Target, a DUF1902 domain-containing protein from Oxalicibacterium: MFIPKISIERLSPGLYGWQVSCSEEVMDRDAGDTSIADCLDHAVDVIPPNVALVEIVYCDAHMATMPVNAVRDKAMEVARQIKSLHSALVETA

Starting binder, a nanobody numbered sequentially along its chain: QVQLVESGGGLVQAGGSLRLSCAASGSIDNAIFEGWYRQAPGKQRELVAAIFRNDRIAYADSVKGRFTLSRDNAKNTVYLQMNSLKPEDTAVYYCNVRLYGDYWGQGTQVTVSS

This is the structural model for those sequences.
Amino acid sequence: MFIPKISIERLSPGLYGWQVSCSEEVMDRDAGDTSIADCLDHAVDVIPPNVALVEIVYCDAHMATMPVNAVRDKAMEVARQIKSLHSALVETA
Amino acid sequence: QVQLVESGGGLVQAGGSLRLSCAASGSIDNAIFEGWYRQAPGKQRELVAAIFRNDRIAYADSVKGRFTLSRDNAKNTVYLQMNSLKPEDTAVYYCNVRLYGDYWGQGTQVTVSS
Repeated sequence: MFIPKISIERLSPGLYGWQVSCSEEVMDRDAGDTSIADCLDHAVDVIPPNVALVEIVYCDAHMATMPVNAVRDKAMEVARQIKSLHSALVETA
Repeated sequence: QVQLVESGGGLVQAGGSLRLSCAASGSIDNAIFEGWYRQAPGKQRELVAAIFRNDRIAYADSVKGRFTLSRDNAKNTVYLQMNSLKPEDTAVYYCNVRLYGDYWGQGTQVTVSS
């Protein structure tokens, strides 16, 4: 079973890029989105409908492995969780 | 594979100008990101300016109004016109182009003397 990876990079404050990969092969990518939620919305559309799970990486840190449909249905909530989790990681580092 | 060749760096007095060039060995028409980063000694690499696929251009706040990013598609070249240079602009400048993979130049030194 392949678990695709959504990688989100913060290029500068308020400016993001995303990439979807599977087994280290890039399936698609883009840049210029202004929120993590927009990155998730765009990236999840790349994932085939028969794939159940996705790994999310933000700024080179693993955030979660979760159902693709959770990302598709609740991108804004997932983005808030990613931002909160990443802020906690940076503060304890 | 795309190779990036940077040129145009050097030593310049404060208030002066330089024009950086980044020539690509292959077509970059489908790039999602074409831009310049810089890294001063002891600092993290930071985005200076970038062109996105939709032709939108973003600049770092510290360079807005002084730097201009442009592209010559016929030459597969991205330019950074740097005016009103300040000592704080002193850094190694790196060209970055993103397609399937990320491609980086080797860097060109810009030194602004007071």

The site lies on the target's strands, in the stretches from Glu9 to Leu15 and from Val26 to Asp33. The starting binder meets it with all three CDR loops. Every structure and every change in binding here is computed, not measured. Each variant is built on, and compared with, the best design so far, called the template.

## Variant 1: CDR3

Should the binder carry p.Arg98Met + p.Leu99Gln + p.Tyr100His, its predicted affinity will fall sharply. In the template, Arg98 forms a salt bridge with target Glu9, while Leu99 and Tyr100 hydrogen-bond through their backbones to target Arg29. The variant has no reliable pose. Methionine cannot replace the charge pair, a plausible cost, but the three effects cannot be separated.

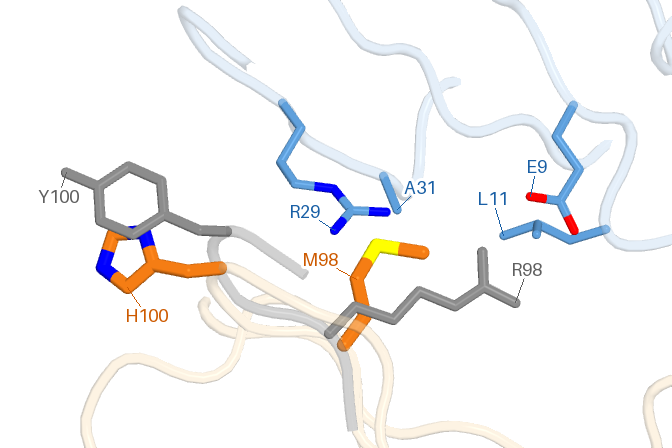
p.Arg98Met and p.Tyr100His near target Glu9, Leu11, Arg29 and Ala31, with old side chains gray, new ones orange and target residues blue. Here and below, any dashes link polar atoms that lie close in one sampled model; the text counts only contacts that most of the models share.

## Variant 2: CDR1 and CDR2

It would seem from the prediction that p.Ile32Thr + p.Phe33Thr + p.Phe52Ser leaves affinity much lower. Binder Ile32 lies against target Arg29 and Asp30, Phe33 against target Leu11, and Phe52 against target Leu15, Ala31 and Gly32. With all three made small and polar, no dependable pose emerges, probably because too little nonpolar surface is left to bury.

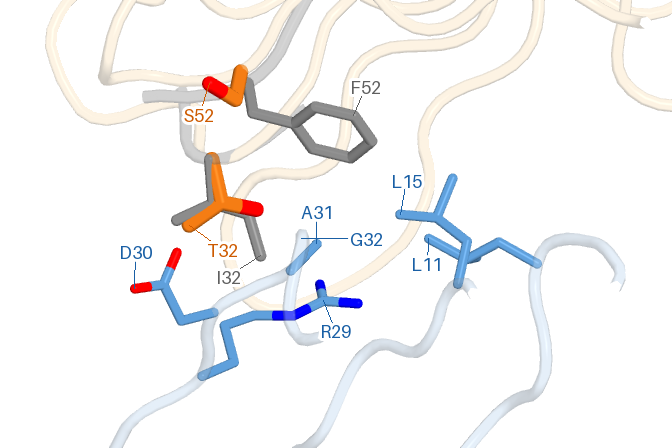
p.Phe52Ser and p.Ile32Thr laid onto the template's pose, by target Leu11, Leu15 and Arg29 to Gly32.

## Variant 3: position 100

Computed for p.Tyr100Ile: much tighter binding. Isoleucine keeps the CDR3 backbone hydrogen bond to target Arg29 and adds packing against target Val26, which tyrosine lacks. A branched aliphatic side chain likely suits the valine, and it also favors the extended backbone used alongside a strand. This variant becomes the template.

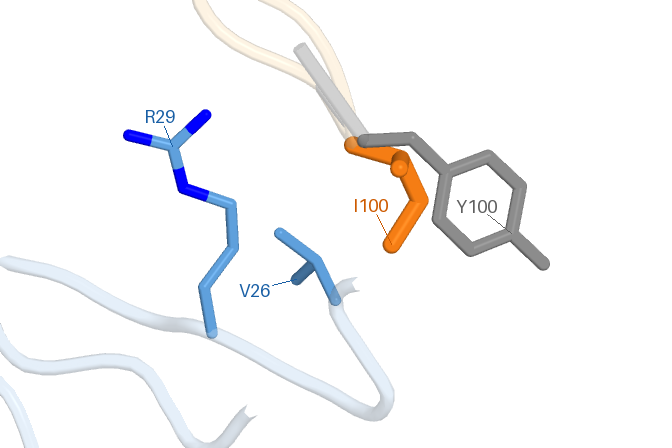
p.Tyr100Ile with target Val26 and Arg29.

## Variant 4: CDR1 and CDR3

Scored p.Ile32Asn + p.Leu99Tyr + p.Asp102Arg. Predicted verdict: large loss. The edits alter the residue resting on target Arg29 and Asp30, enlarge one whose backbone bonds to Arg29, and reverse the charge of Arg29's salt-bridge partner. The model cannot place this binder with confidence. Repulsion is a reasonable suspect, though this variant does not isolate it.

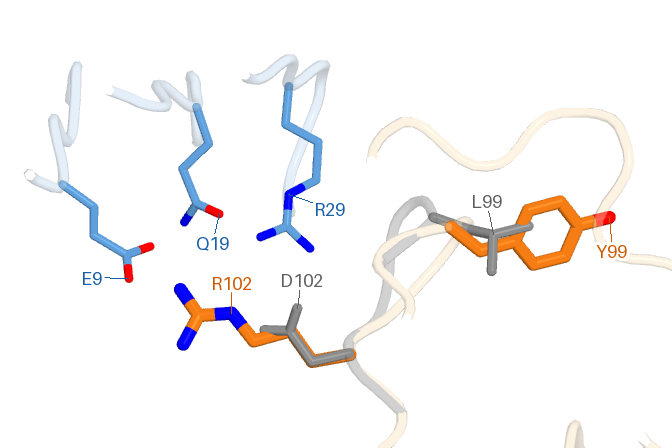
p.Asp102Arg and p.Leu99Tyr laid onto the template's pose, by target Glu9, Gln19 and Arg29.

## Variant 5: position 58

The complex with the p.Ala58Tyr variant is predicted to bind more tightly than the template. In CDR2, alanine only grazes target Leu15. Tyrosine packs against it and hydrogen-bonds to target Ser12, a natural pair of jobs for a ring tipped with a hydroxyl. Elsewhere, binder Phe33 gains contact with target Ala31, Arg98 packs against target Arg29, and the Gly101 backbone bonds to Arg29, suggesting a closer fit overall. Tyr58 joins the template.

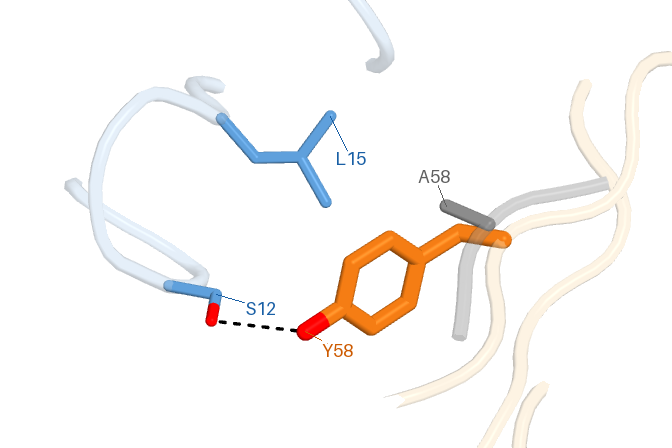
p.Ala58Tyr with target Ser12 and Leu15.

## Variant 6: position 101

Should the binder carry p.Gly101Val, its predicted affinity will hold roughly steady. Glycine's backbone hydrogen bond to target Arg29 gives way to a glancing contact, so that bond appears dispensable. The template keeps glycine.

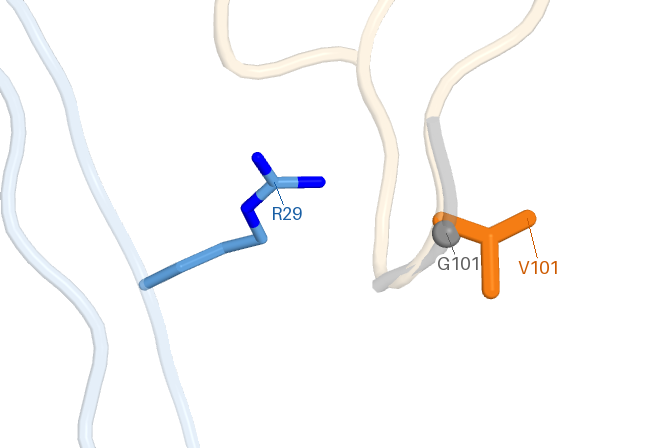
p.Gly101Val beside target Arg29.

## Variant 7: position 102

It would seem that p.Asp102Phe leaves computed affinity far lower. Aspartate pairs with target Arg29, whereas phenylalanine brings bulk and no charge, and yields no trustworthy pose. Binder Arg98 also sits close to Arg29, so the acid may help by tempering two neighboring positive charges.

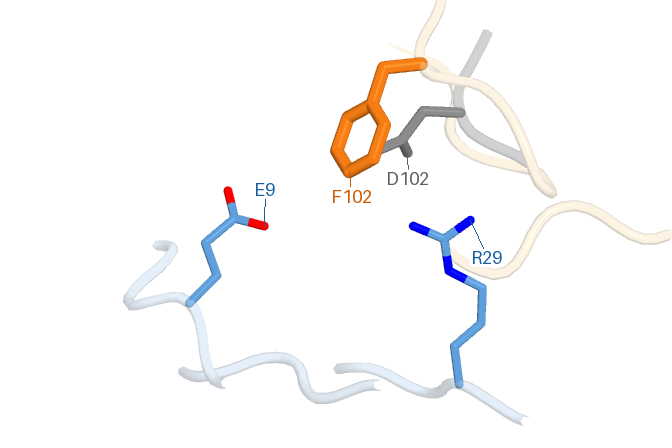
p.Asp102Phe near target Glu9 and Arg29.

## Variant 8: all three loops

Computed for p.Phe33Trp + p.Tyr58Trp + p.Leu99Trp: much weaker binding. In the template, Phe33 covers target Leu11 and Ala31, Tyr58 engages target Ser12 and Leu15, and Leu99 bonds to target Arg29. No settled pose is found with the tryptophans. Their larger rings may crowd the interface, and position 58 loses its hydroxyl, but no one edit can be blamed.

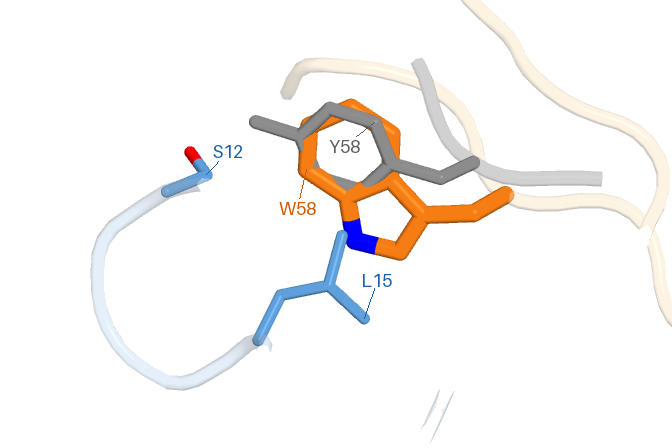
p.Tyr58Trp with target Ser12 and Leu15.

## Variant 9: position 102

Scored p.Asp102Arg. Predicted verdict: large loss. The salt bridge to target Arg29 is no longer possible, and the pose becomes uncertain. A further positive charge near Arg29 and binder Arg98 is probably repulsive. This edit alone could account for variant 4, which leaves the effect of its two companions unknown.

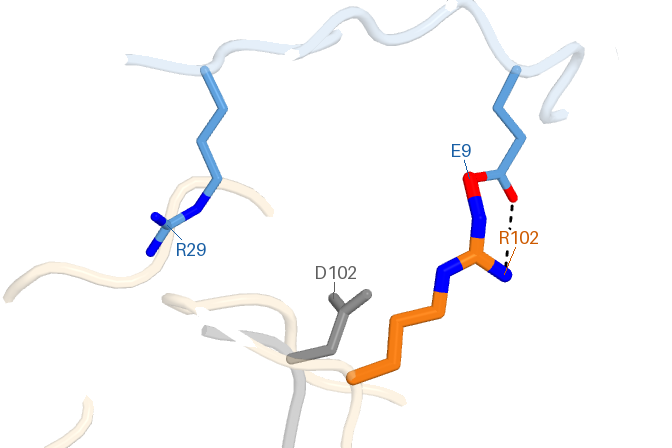
p.Asp102Arg near target Glu9 and Arg29.

## Variant 10: position 33

The complex with the p.Phe33His variant is predicted to bind far less tightly than the template. Phenylalanine sits firmly on target Leu11 and Ala31, while histidine only brushes them. Binder Arg53 loses its hydrogen bond to the backbone of target Arg29, and Gly101 loses its own bond to that residue, although Tyr58 gains packing on target Ser12. The smaller, more polar ring seems a poor cover for this hydrophobic patch.

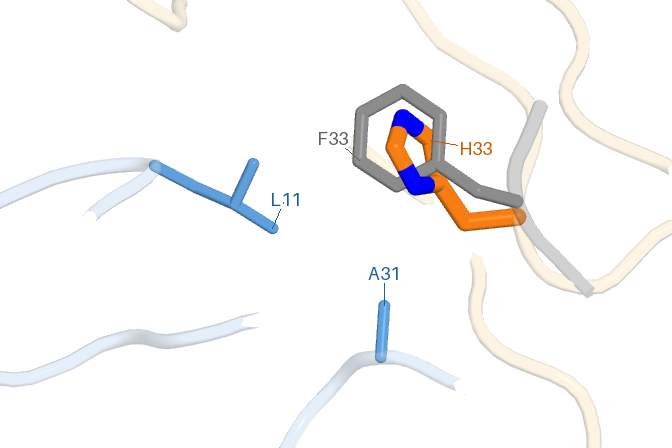
p.Phe33His with target Leu11 and Ala31.

## Variant 11: CDR1 and CDR3

Should the binder carry p.Ile32Val + p.Glu34Leu + p.Gly101Arg, its predicted affinity will rise. Valine packs against target Arg29 and Asp30 as isoleucine does. Position 34 makes no stable target contact before or after, and Arg101 trades glycine's backbone bond for a faint touch on Arg29. The contacts do not explain the gain, and no single edit can be credited. All three enter the template.

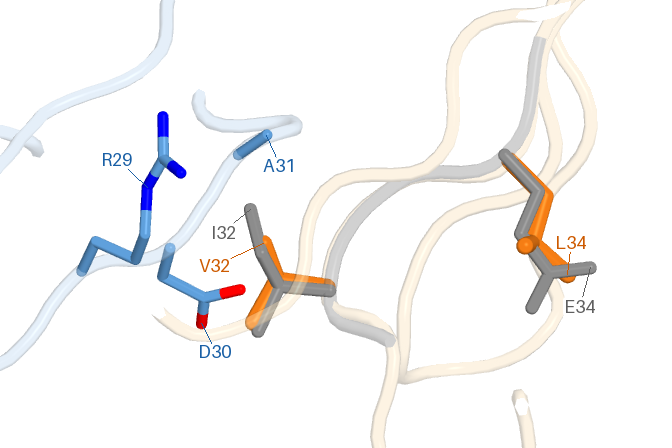
p.Ile32Val and p.Glu34Leu near target Arg29, Asp30 and Ala31.

## Variant 12: CDR2 and CDR3

It would seem that p.Phe52Tyr + p.Tyr58Leu + p.Ile100Phe leaves modelled affinity much lower. The binder adopts a different pose. Position 52 leaves target Leu15, Ala31 and Gly32 for Met27 and Val46, hydrogen-bonding to the latter's backbone. Position 58 moves from target Ser12 and Leu15 to Phe2 and Cys22, and Phe100 has no lasting contact. The new contacts evidently fail to make up for the old ones.

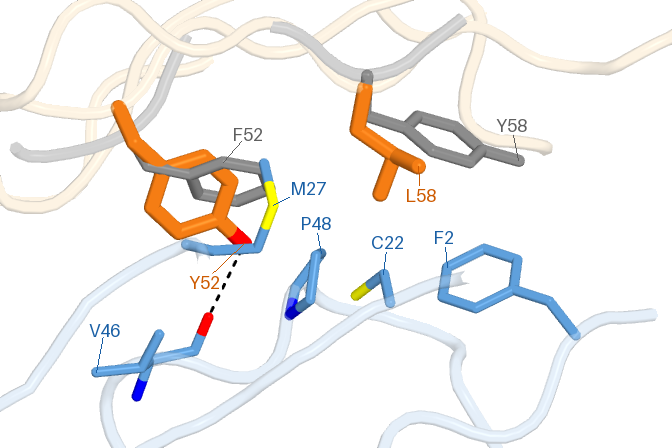
p.Phe52Tyr and p.Tyr58Leu, with the old binder laid onto the new pose, by target Phe2, Cys22, Met27, Val46 and Pro48.

## Variant 13: CDR2 and CDR3

Computed for p.Phe52Leu + p.Tyr58Ser + p.Leu99Asn: much weaker binding. Leu52 retains target Ala31 but gives up Leu15 and Gly32. Ser58 has a hydroxyl, yet misses target Ser12 and scarcely reaches Leu15. Asn99 preserves the backbone bond to target Arg29. The contacts point toward the two shortened CDR2 side chains, which leave Leu15 largely uncovered, though neither is tested alone.

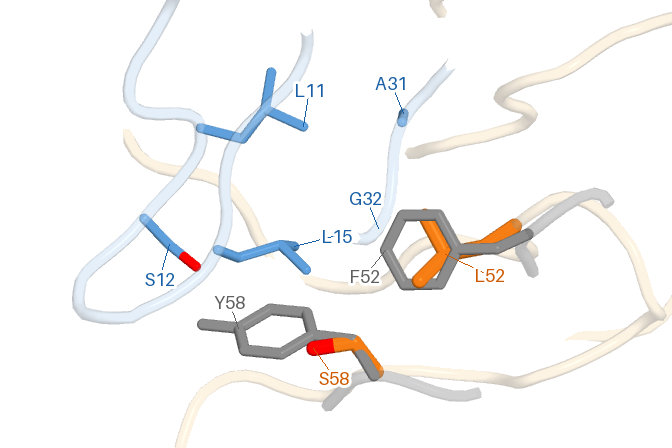
p.Phe52Leu and p.Tyr58Ser with target Leu11, Ser12, Leu15, Ala31 and Gly32.

## Variant 14: position 102

Scored p.Asp102Glu. Predicted verdict: about neutral. The longer acid drops the salt bridge and only skims target Arg29. Binder Arg98's packing and Leu99's backbone bond to Arg29 also go, while Ile100 gains contact with target Asp28. Set against phenylalanine and arginine, this suggests that nearby negative charge matters more than the exact bridge. The template keeps aspartate.

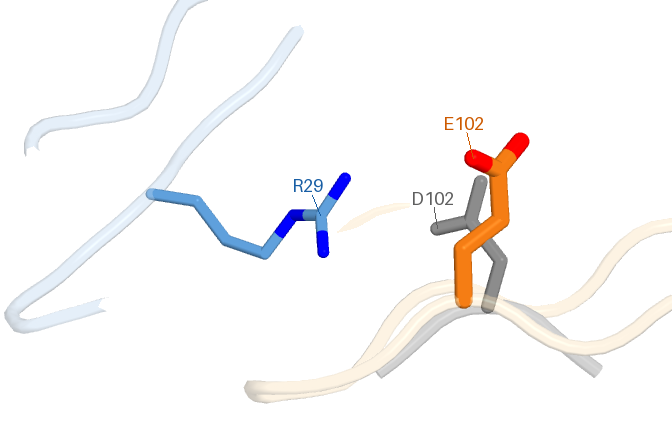
p.Asp102Glu beside target Arg29.

## Variant 15: position 100

The complex with the p.Ile100Pro variant is predicted to bind far less tightly than the template. Proline keeps the Val26 contact and the backbone bond to target Arg29, and even packs against Arg29. However, binder Leu99 loses its bond to Arg29, and Phe33 loses target Ala31. Variant 14 tolerates losing the Leu99 bond, so the cost may lie more broadly in proline's rigid backbone distorting the loop.

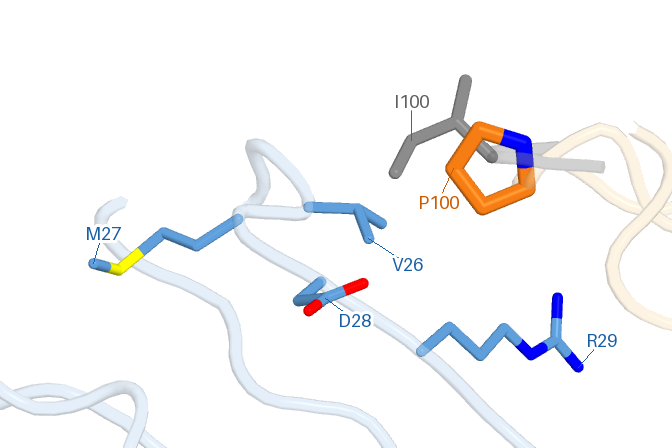
p.Ile100Pro with target Val26, Met27, Asp28 and Arg29.

## Variant 16: CDR2 and CDR3

Should the binder carry p.Phe52Tyr + p.Arg98Met + p.Ile100Thr, its predicted affinity will drop steeply. Tyr52 holds target Leu15 and Gly32 but loses Ala31. Met98 exchanges the target Glu9 salt bridge and Arg29 packing for contact with Leu11, and Thr100 makes only marginal contact with target Val26 and Arg29. Binder Arg56 lets go of target Gly32, while Arg53 gains a salt bridge to target Asp33. Neither that bridge nor relief of the like-charge pairing at position 98 appears to offset the combined losses.

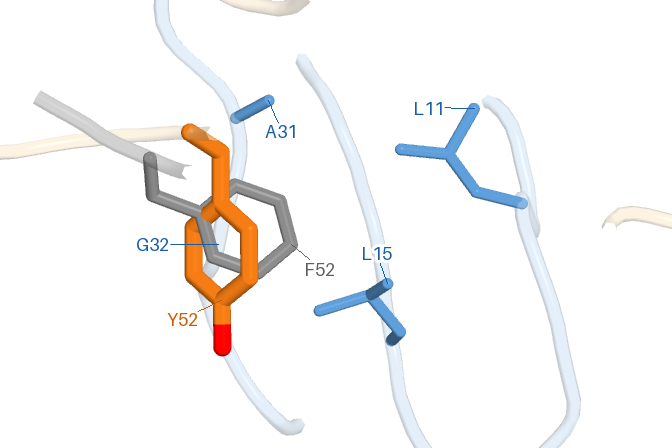
p.Phe52Tyr with target Leu11, Leu15, Ala31 and Gly32.

## Variant 17: position 101

It would seem that p.Arg101Tyr leaves predicted affinity about where it was. Both side chains make only a light contact with target Arg29, consistent with a tolerant position at the edge of the interface. The template keeps arginine.

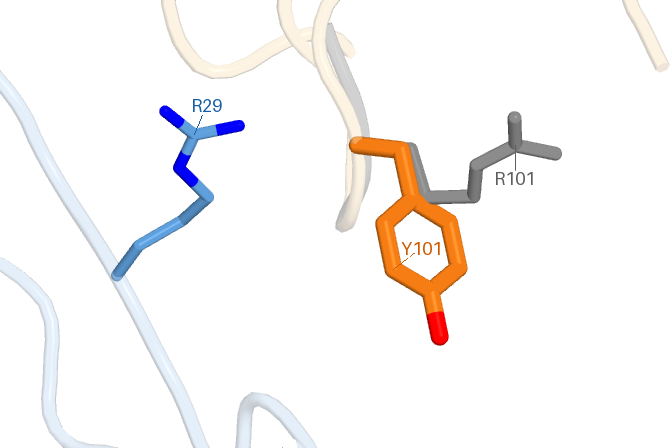
p.Arg101Tyr beside target Arg29.

## What the target favors

The best design is variant 11, which differs from the start by p.Ile32Val + p.Glu34Leu + p.Ala58Tyr + p.Tyr100Ile + p.Gly101Arg. It is predicted to bind far better than the start, with a confidently modelled interface.

Final sequence: QVQLVESGGGLVQAGGSLRLSCAASGSIDNAVFLGWYRQAPGKQRELVAAIFRNDRIYYADSVKGRFTLSRDNAKNTVYLQMNSLKPEDTAVYYCNVRLIRDYWGQGTQVTVSS

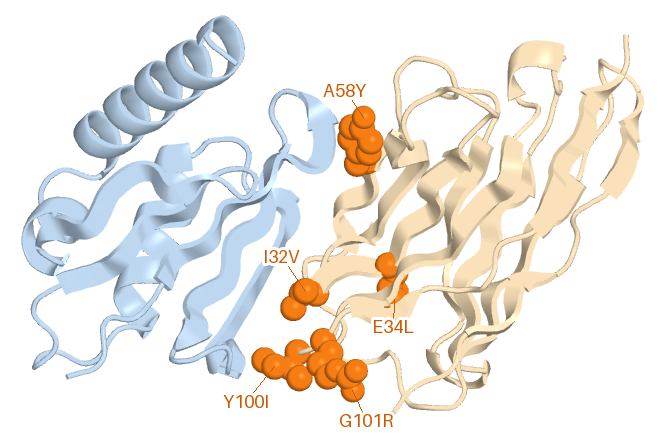
The final complex, with the target pale blue, the binder pale orange and side chains that differ from the start as orange spheres.

The predictions favor hydrophobic cover for the target's strands. Single edits support phenylalanine at binder position 33 over target Leu11 and Ala31, tyrosine at 58 reaching Ser12 and Leu15, and isoleucine at 100 against Val26. Phe52, across target Leu15, Ala31 and Gly32, also looks worth keeping, though it is only changed alongside other residues. Position 32 accepts either isoleucine or valine.

Target Arg29 is the polar hub. The modelled interface holds it through the backbones of binder residues 99 and 100, a hydrogen bond from Arg53, and an acid at 102, either aspartate or glutamate. Binder Arg98 pairs with target Glu9, and Arg56 bonds to the backbone of target Gly32. Position 101 leaves room for variety.

The predictions disfavor phenylalanine or arginine at 102, histidine at 33 and proline at 100, as well as combinations that shrink the aromatic contacts or crowd the interface with tryptophans.